# Reading mutations in an antibody Fv against a phasin

Target, a phasin from Hyphomicrobiales: MADKTAFEIPEPMRTFADKSVDQAKKAFDDFMTATVKAIDKAETSAKSLQSGTQDLNRQAIGFVEENVAATFEFAQKLVRAKTIEEFGELQKEFLAKQAEAVRGQSQNLTEMMGRVASDAATKAKG

Starting Fv: VH: QVQLVQSGAEVKKPGASVKVSCKASGYVSFLAYFHWVRQAPGQGLEWMGWIQYGLGKTNFAQIFQGRVTLTRDTSISTAYMDLNRLKSDDTAVYYCARDSKKYSSRSYSRLAVWGAGTTVTVSS VL: DIQMTQSPSSLSASVGDRVTITCQASQDISDYLNWYQQQPGKAPKLLIYDASKLQTGVPSRFSGSGSGTDFTFTISSLQPEDIGTYYCQQSYDPLTFGGGTKLEIK

Modelled complex:
């Protein structure tokens, strides 16, 4: 046998990949902190008509956050996988999970946008 | 499902401080709020305050102002409650609770997920 | 401070009974009111939010109504597992619990 293991990544490469994922997570956390700060500031001055729009924005940002968090979780699992079978199963699980998540998120946002538009039209006529 | 795991029971003397931790089992949104609620033996629920997880911004019930400190560590998905200058009437079960994941301007005040509680006993 | 007054403080009822608990706020809180159940030795559980909306996974025999200052919580047909203490909670400014209603089964 030319290889004693089915799949092996050199330890320095695993350490570098793991550190790179951690750095990207930290950068995303900083971005989310800035985003939440901007939402908080904008919402202290919002009118009641804009409250439905604020809820829509919060939901959209929450879905982006969920998708990015799932992607980092997936990346960490891939870095630590030890077999090609593990790589394949992790990829398959992630793609199925994210396809379902995105479908549900799209439906939720579409419903919320319809409610915001309907509420705005009612207030403009009333 | 998200679970909140609280630190173990504490026995303290009057004048001491206690720090209770609340660790989430998964990723915590930076939009989330953690609440702390206590319950003395045989009594009702008493809200202590909240911490906004992403910013660390806090709000306290007036009677706890100056005695309670709320913090969090986003790297380990954990919120903390510190209560100082303990008195015997601080003997209670201390709960952490989280808002719902609906990401709305009103959802932060809906305590949808609760820890099992941490018993703090203050006696001489 | 917004005070929340629950009535009654305790209640005994039989399985199958309709149970009604009321909560009164010291000021207008619109529909910013939630209801919780706490079984003995357990953490509270959210049942109703925004006065009348049923939390996911909560049986439909639980309901809530009201707006402004007067709120009602109803169990349409009491079950043995509904034993516990029920709390209302305002979320208008910033957060206050009612005194609780202890529900016992006859």
């Amino acid at each position: 046998m030319a290889d004693k293991t089915a799949f092996e990544i050199p330890e320095p490469m695993r350490t570098f990949a793991d550190k790179s994922v951690d750095q990207a997570k930290k950068a995303f956390d900083d971005f989310m902190t800035a985003t939440v700060k901007a939402i908080d500031k904008a919402e202290t001055s919002a009118k009641s008509l804009q409250s439905g729009t604020q809820d829509l924005n919060r939901q959209a940002i929450g879905f982006v956050e969920e998708n990015v968090a799932a992607t980092f979780e997936f990346a960490q699992k891939l870095v630590r996988a030890k077999t090609i079978e593990e790589f394949g199963e992790l990829q398959k699980e992630f793609l199925a999970k994210q396809a379902e998540a995105v479908r549900g998120q799209s439906q939720n946002l579409t419903e919320m946008m319809g409610r915001v538009a309907s509420d705005a039209a009612t207030k403009a006529k009333g | 499902q998200v679970q909140l795991v609280q630190s173990g029971a504490e026995v303290k003397k009057p004048g001491a401080s206690v720090k209770v931790s609340c660790k989430a089992s998964g990723y915590v949104s930076f939009l989330a709020y953690f609440h702390w609620v206590r319950q003395a033996p045989g009594q009702g629920l008493e809200w202590m305050g909240w911490i906004q997880y992403g910013l660390g911004k806090t709000n306290f019930a007036q009677i706890f102002q100056g005695r309670v400190t709320l913090t969090r560590d986003t790297s380990i998905s954990t919120a903390y409650m510190d209560l100082n200058r303990l008195k015997s009437d601080d003997t209670a079960v201390y709960y952490c609770a989280r808002d719902s994941k609906k990401y709305s301007s009103r959802s932060y005040s809906r305590l949808a997920v609760w820890g099992a509680g941490t018993t703090v006993t203050v006696s001489s | 401070d917004i005070q929340m007054t629950q009535s009654p403080s305790s209640l005994s009822a039989s399985v199958g009974d309709r149970v009604t608990i009321t909560c009164q706020a010291s000021q207008d809180i619109s529909d910013y009111l939630n209801w919780y159940q706490q079984q003995p030795g357990k953490a509270p559980k959210l049942l109703i939010y925004d006065a009348s909306k049923l939390q996911t996974g909560v049986p439909s025999r639980f309901s809530g109504s009201g707006s402004g200052t007067d709120f009602t919580f109803t169990i349409s047909s009491l079950q043995p597992e509904d034993i516990g203490t029920y709390y209302c909670q305002q979320s208008y400014d910033p957060l206050t619990f009612g005194g609780g209603t202890k529900l016992e089964i006859k």

The site is helical and rich in acidic residues, with hydrophobic side chains such as M32 and V36 among them. The starting Fv meets it through the three VH loops, CDR-H1, CDR-H2 and CDR-H3.

Every structure and every change in binding here comes from calculation, not experiment. Numbering is sequential along each chain; antibody residues carry VH or VL, and unmarked residues are the target's. Each step is compared with the parent sequence, the best design so far.

## Step 1: VH F30P, L31Y and K101L

Problem: What follows from two mutations in CDR-H1 and one in CDR-H3?

Solution: Predicted binding is much weaker, and no reliable complex emerges. In the parent, VH F30 rests against D29 and M32 and hydrogen-bonds to E65 through its backbone, VH L31 lies on V36, and VH K101 grazes Q59. Proline may distort the loop and tyrosine may crowd it, but their effects cannot be separated.

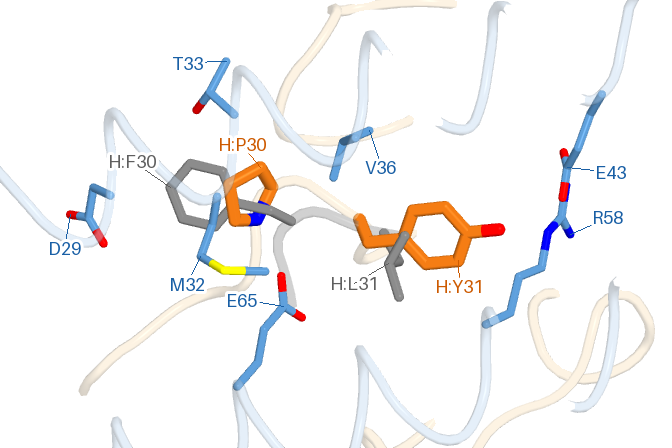
VH L31Y and F30P near D29, M32, V36 and E65, with old side chains gray, new ones orange and target residues blue. Dashes in these pictures mark polar contacts in a single prediction; some don't hold up in repeat predictions, and the text doesn't count them.

## Step 2: VH Y103D

Problem: How does an aspartate fare in place of this CDR-H3 tyrosine?

Solution: Predicted affinity is essentially unchanged, and the parent stays. The tyrosine lies against Q59 and G62 and hydrogen-bonds to E66; aspartate offers only a backbone hydrogen bond to Q59. VH S105 also loses its backbone bond to D55. These contacts seem to contribute little at this stage.

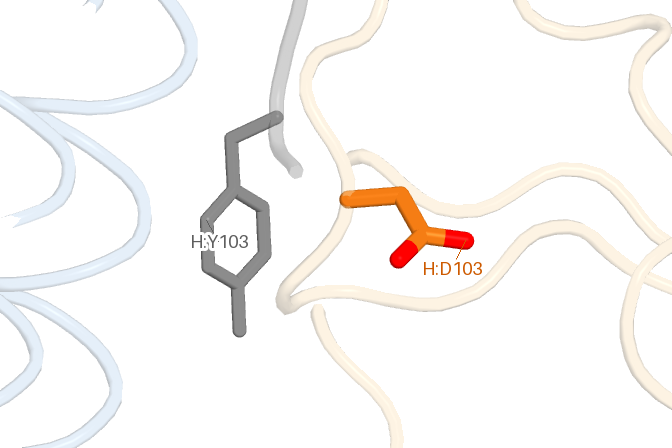
VH Y103D, with the old binder overlaid on the new pose and no target residue near enough to draw.

## Step 3: VH S105R and VL Y32H

Problem: What if CDR-H3 gains an arginine and CDR-L1 a histidine?

Solution: The pair is predicted to bind about as well as the parent, which remains. VH R105 keeps the serine's backbone bond to D55, loses the other hydrogen bond to it, and forms a salt bridge with E43. It also presses against the like-charged R58, so gains and costs may cancel. Neither residue at VL 32 makes lasting contact.

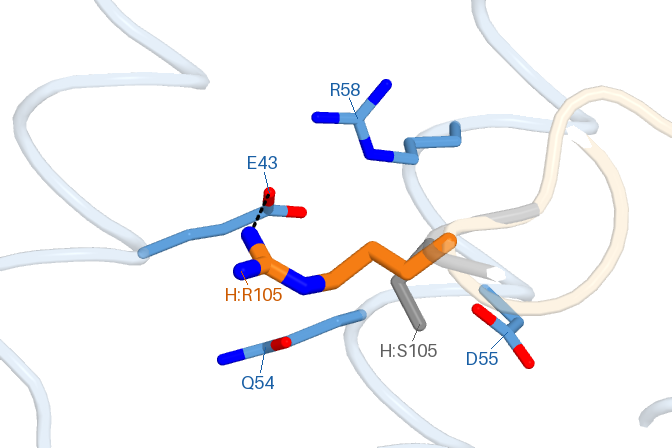
VH S105R beside E43, Q54, D55 and R58.

## Step 4: VH S29E

Problem: Can this CDR-H1 serine give way to glutamate?

Solution: The mutation is strongly disfavored by the calculation. Serine hydrogen-bonds to E65, whereas the variant finds no dependable pose. Replacing a small hydrogen-bond donor with a longer, negative side chain probably turns attraction to E65 into repulsion.

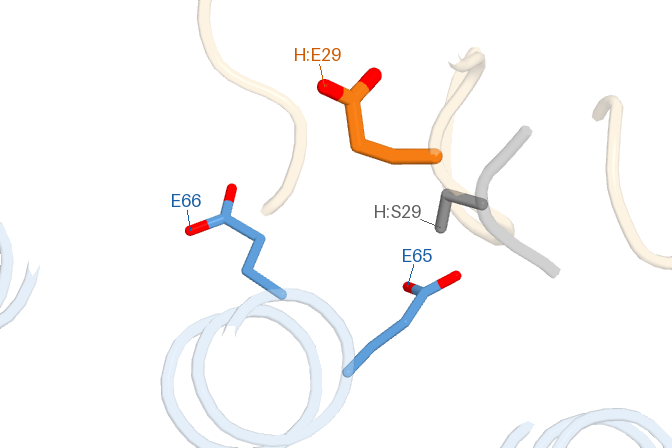
VH S29E beside E65 and E66.

## Step 5: VH Y27R, Q52Y and K57R

Problem: What happens when CDR-H1 and CDR-H2 change together?

Solution: Predicted affinity decreases, and the binding geometry becomes uncertain. In the parent, VH Y27 hydrogen-bonds to E65 and lies against it and A69, VH Q52 skims V36, and VH K57 forms a salt bridge with D40. Added bulk in CDR-H2 could disturb the fit, though no single mutation can be blamed.

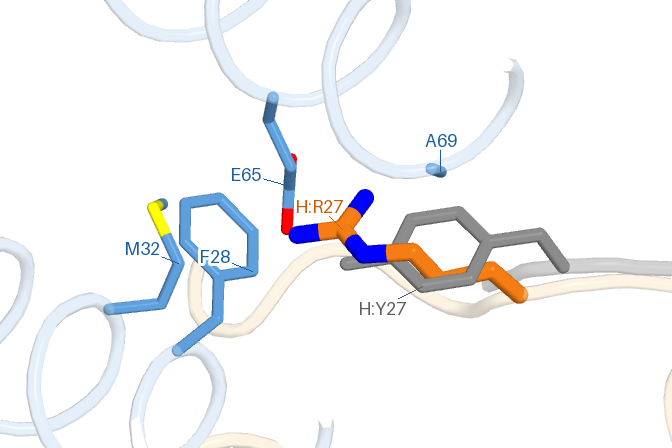
VH Y27R near F28, M32, E65 and A69, with the variant overlaid on the earlier pose.

## Step 6: VH Y27R and VL Y32H

Problem: How do these CDR-H1 and CDR-L1 mutations behave as a pair?

Solution: They are predicted to improve binding, and the variant becomes the parent sequence. VH R27 still lies against E65 and A69, but replaces the tyrosine's hydrogen bond with salt bridges to D29 and E65. VH F30 gains contact with T33 and VH L31 with I61, while VL K53 approaches the like-charged R115.

VL H32 makes no lasting contact, so arginine bridging the acids is the likelier cause, although it is not tested alone. Its presence in step 5 suggests that the CDR-H2 mutations caused that loss.

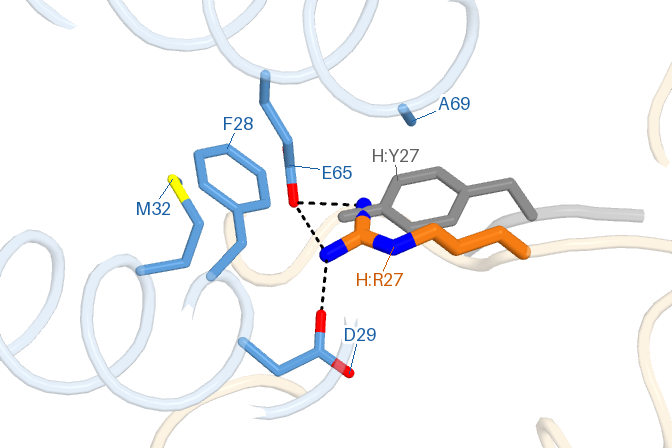
VH Y27R among F28, D29, M32, E65 and A69.

## Step 7: VH S104R, S105R and S107P

Problem: What comes of exchanging three CDR-H3 serines for two arginines and a proline?

Solution: This variant is predicted to bind more tightly and is carried forward. The contacts do not explain why. VH 104 gives up its hydrogen bond and packing with D55, both arginines only brush the target, and VH 107 stays clear of it. Positive charge may suit the acidic surface, and proline may stiffen the loop.

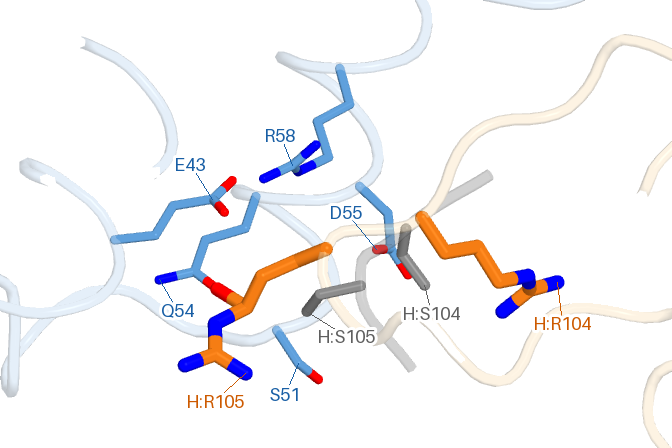
VH S104R and S105R near E43, Q54, D55 and R58.

## Step 8: VH R27N and Y33M

Problem: What do asparagine and methionine do at opposite ends of CDR-H1?

Solution: Predicted affinity decreases sharply, with no trustworthy pose. Asparagine is short and neutral, so it cannot reproduce the salt bridges from VH R27 to D29 and E65. VH Y33 makes only glancing contact with R58, but it may support the loops, so either mutation could matter.

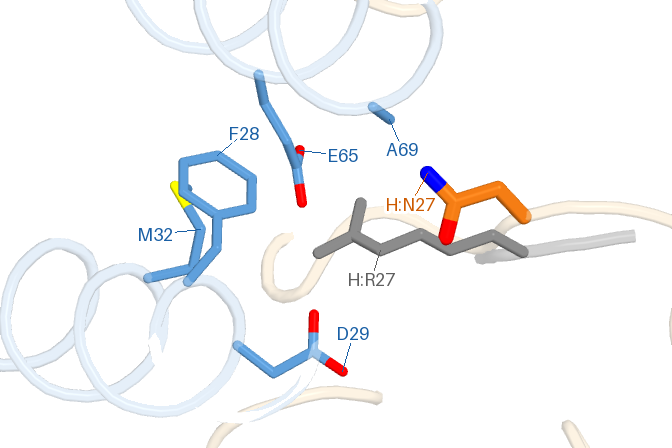
VH R27N near D29, E65 and A69, with the variant overlaid on the earlier pose.

## Step 9: VH F30R

Problem: How does arginine compare with phenylalanine in the middle of CDR-H1?

Solution: Predicted binding is weaker. Arginine keeps the contacts with D29, M32 and T33 and the backbone bond to E65, and even adds a salt bridge to D29. VH Y103 also gains contacts with Q59 and E66. The contact pattern does not explain the loss; a nonpolar ring may simply cover M32 better, without the cost of stripping water from a charge.

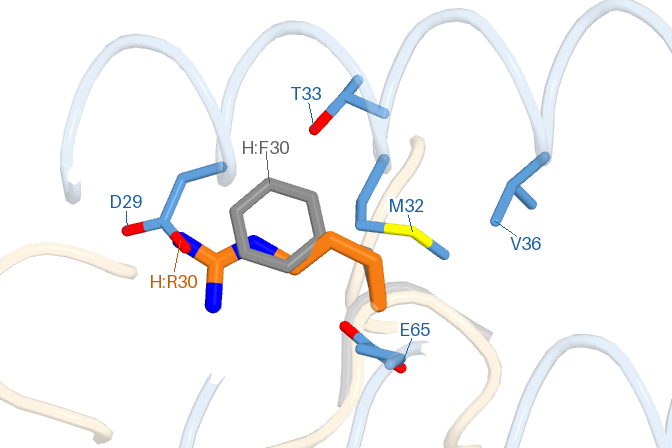
VH F30R beside D29, M32, T33 and E65.

## Step 10: VH R110Q

Problem: What is the effect of removing a charge late in CDR-H3?

Solution: Predicted affinity increases, giving a new parent sequence. Neither arginine nor glutamine holds a contact with the target, so the cause is unclear. The mutation may ease repulsion within a very basic loop and help it settle.

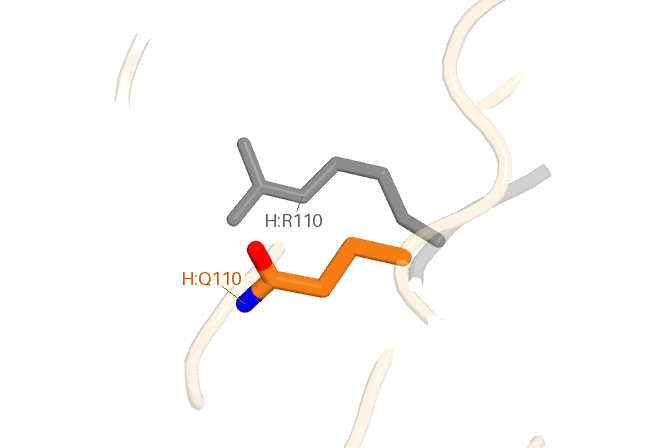
VH R110Q, with no target residue near enough to draw.

## Step 11: VH R105S and R106V

Problem: What if two neighboring CDR-H3 arginines become serine and valine?

Solution: The pair is predicted to impair binding. In the parent, VH R106 forms salt bridges with E43 and D55, a hydrogen bond to Q54 and a backbone bond to D55; valine keeps none of these. VH R105 merely sits near the like-charged R115, and serine grazes D55 and R58.

Backbone bonds from VH K101 to Q59 and VH K102 to N108 also vanish, as does the packing of VH Y108 on R58. Losing VH R106 probably unmoors the loop, though that mutation is not isolated.

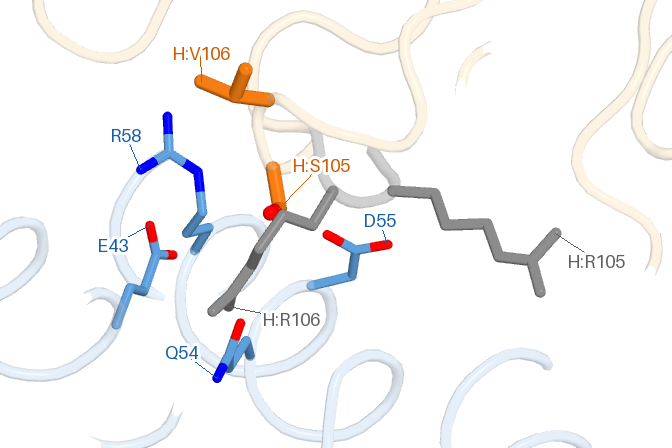
VH R106V and R105S near E43, Q54, D55 and R58, with the old binder overlaid on the new pose.

## Step 12: VH L31F

Problem: Can one hydrophobic residue stand in for another in CDR-H1?

Solution: The variant is predicted to bind far more weakly, and its placement is unreliable. Leucine nestles against V36 and I61, where a larger, rigid ring probably does not fit. Tyrosine in step 1 is consistent with this reading.

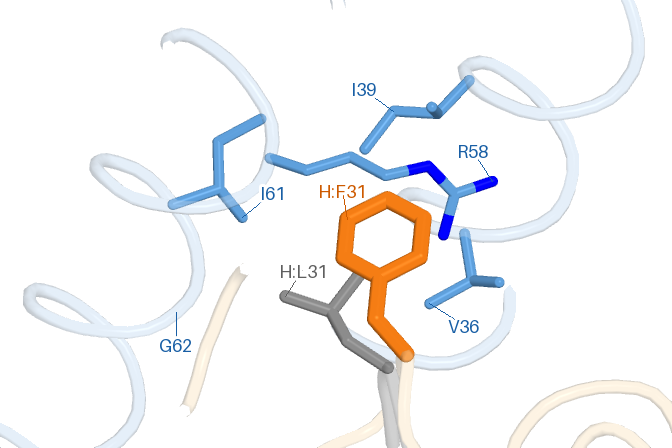
VH L31F near V36, I39 and I61, with the variant overlaid on the earlier pose.

## Step 13: VH K57H and Y108R

Problem: What follows from histidine in CDR-H2 and arginine in CDR-H3?

Solution: The calculation strongly disfavors the pair and yields no convincing complex. Histidine, shorter and mostly neutral, is a poor substitute in the salt bridge from VH K57 to D40. VH Y108 lies against R58 and hydrogen-bonds to it, so arginine there would bring like charges together. Either could account for the loss.

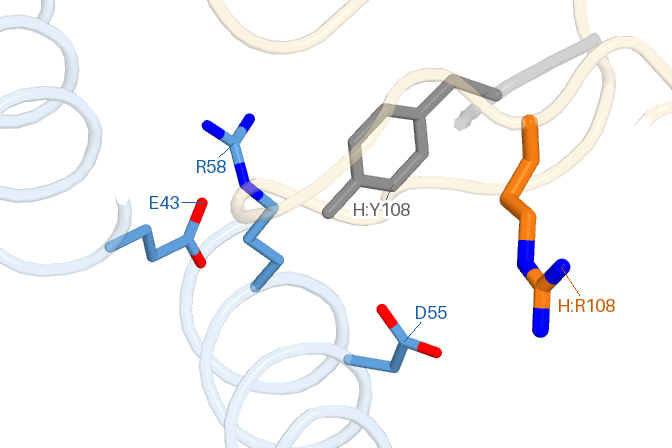
VH Y108R near E43, D55 and R58, with the variant overlaid on the earlier pose.

## Step 14: VH R104S

Problem: What happens when this CDR-H3 position alone returns to serine?

Solution: Predicted binding weakens. Arginine lies along R58 and Q59 and makes a backbone bond to Q59, whereas serine only skims D55 and R58. The salt bridge from VH K101 to E66 disappears, along with backbone bonds from VH K102 to N108 and VH R106 to D55, although VH R27 regains A69. The long side chain thus appears to help seat the whole loop.

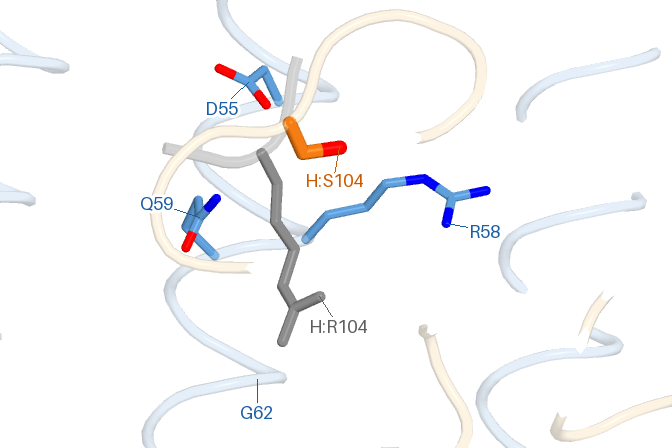
VH R104S beside D55, R58, Q59 and G62.

## Step 15: VH L31R and Y103E

Problem: How do a positive charge in CDR-H1 and a negative one in CDR-H3 fare?

Solution: Predicted affinity decreases greatly, leaving no well-defined pose. Arginine would put a charge against the nonpolar V36 and I61, where leucine sits. VH Y103 now rests on N108, E111 and M112 and hydrogen-bonds to E111, which could repel glutamate. Aspartate is tolerated in step 2, but with the tyrosine in different surroundings, so the blame remains uncertain.

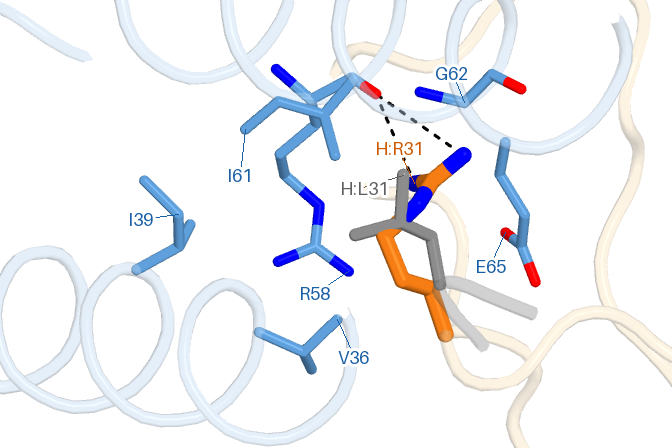
VH L31R near V36, I39, I61 and E65.

## Step 16: VH F30Y and R104N

Problem: What comes of tyrosine in CDR-H1 together with asparagine in CDR-H3?

Solution: Predicted binding is much weaker. VH Y30 keeps D29, M32 and the backbone bond to E65 but loses T33. VH N104 only brushes R58, Q59 and G62, without the arginine's packing or backbone bond. VH K101 also loses its backbone bond to Q59, while VH R27 gains A69. Steps 9 and 14 suggest that both positions are sensitive, so both mutations may contribute.

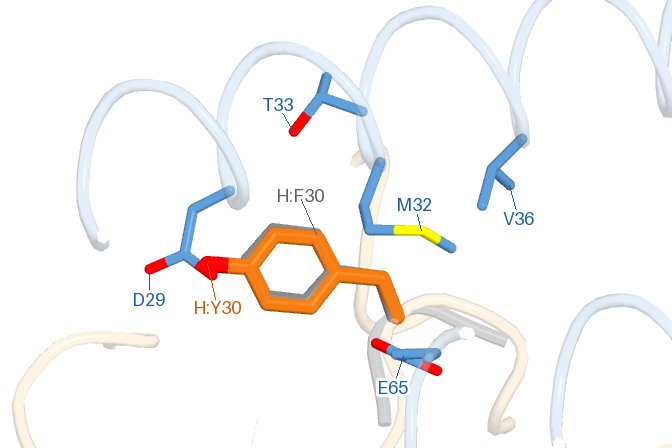
VH F30Y beside D29, M32, T33 and E65.

## The resulting Fv

The best design comes from step 10 and carries VH Y27R, S104R, S105R, S107P and R110Q with VL Y32H. It is predicted to bind far more tightly than the starting Fv, with a confidently modelled interface.

Final sequence: VH: QVQLVQSGAEVKKPGASVKVSCKASGRVSFLAYFHWVRQAPGQGLEWMGWIQYGLGKTNFAQIFQGRVTLTRDTSISTAYMDLNRLKSDDTAVYYCARDSKKYRRRPYSQLAVWGAGTTVTVSS VL: DIQMTQSPSSLSASVGDRVTITCQASQDISDHLNWYQQQPGKAPKLLIYDASKLQTGVPSRFSGSGSGTDFTFTISSLQPEDIGTYYCQQSYDPLTFGGGTKLEIK

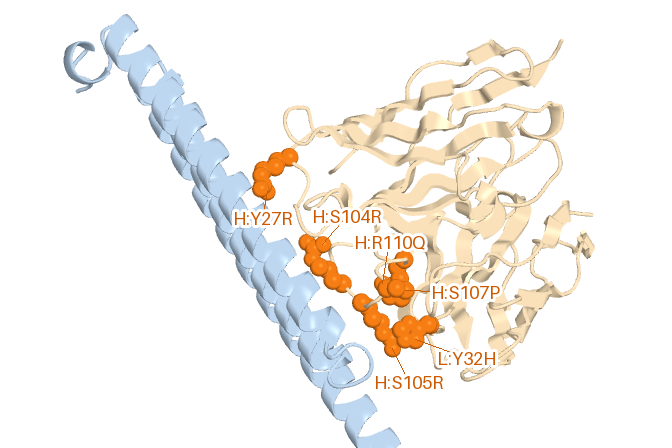
The whole final complex, with the target pale blue, the binder pale orange and side chains that differ from the start as orange spheres.

## What this target wants from a binder

In CDR-H1, the predictions favor arginine at VH 27 to bridge D29 and E65, a small hydrogen-bond donor at VH 29, phenylalanine at VH 30 over M32 and T33, and leucine at VH 31 against V36 and I61. In CDR-H2, the favored design keeps VH L55 against V36, K37 and D40, with VH K57 paired to D40.

In CDR-H3, they favor arginine at VH 104 along R58 and Q59, arginine at VH 106 for E43 and D55, and neutral glutamine at VH 110. Supporting contacts come from VH K101 with E66, VH Y103 with E111 and M112, VH Y108 with R58, and VL D50 with R115.

The predictions argue against an acid facing E65, a ring at VH 31, and short side chains at VH 104. Positive charge is favored selectively: it appears to suit exposed acids, but is disfavored where it replaces nonpolar packing, even when it adds a salt bridge.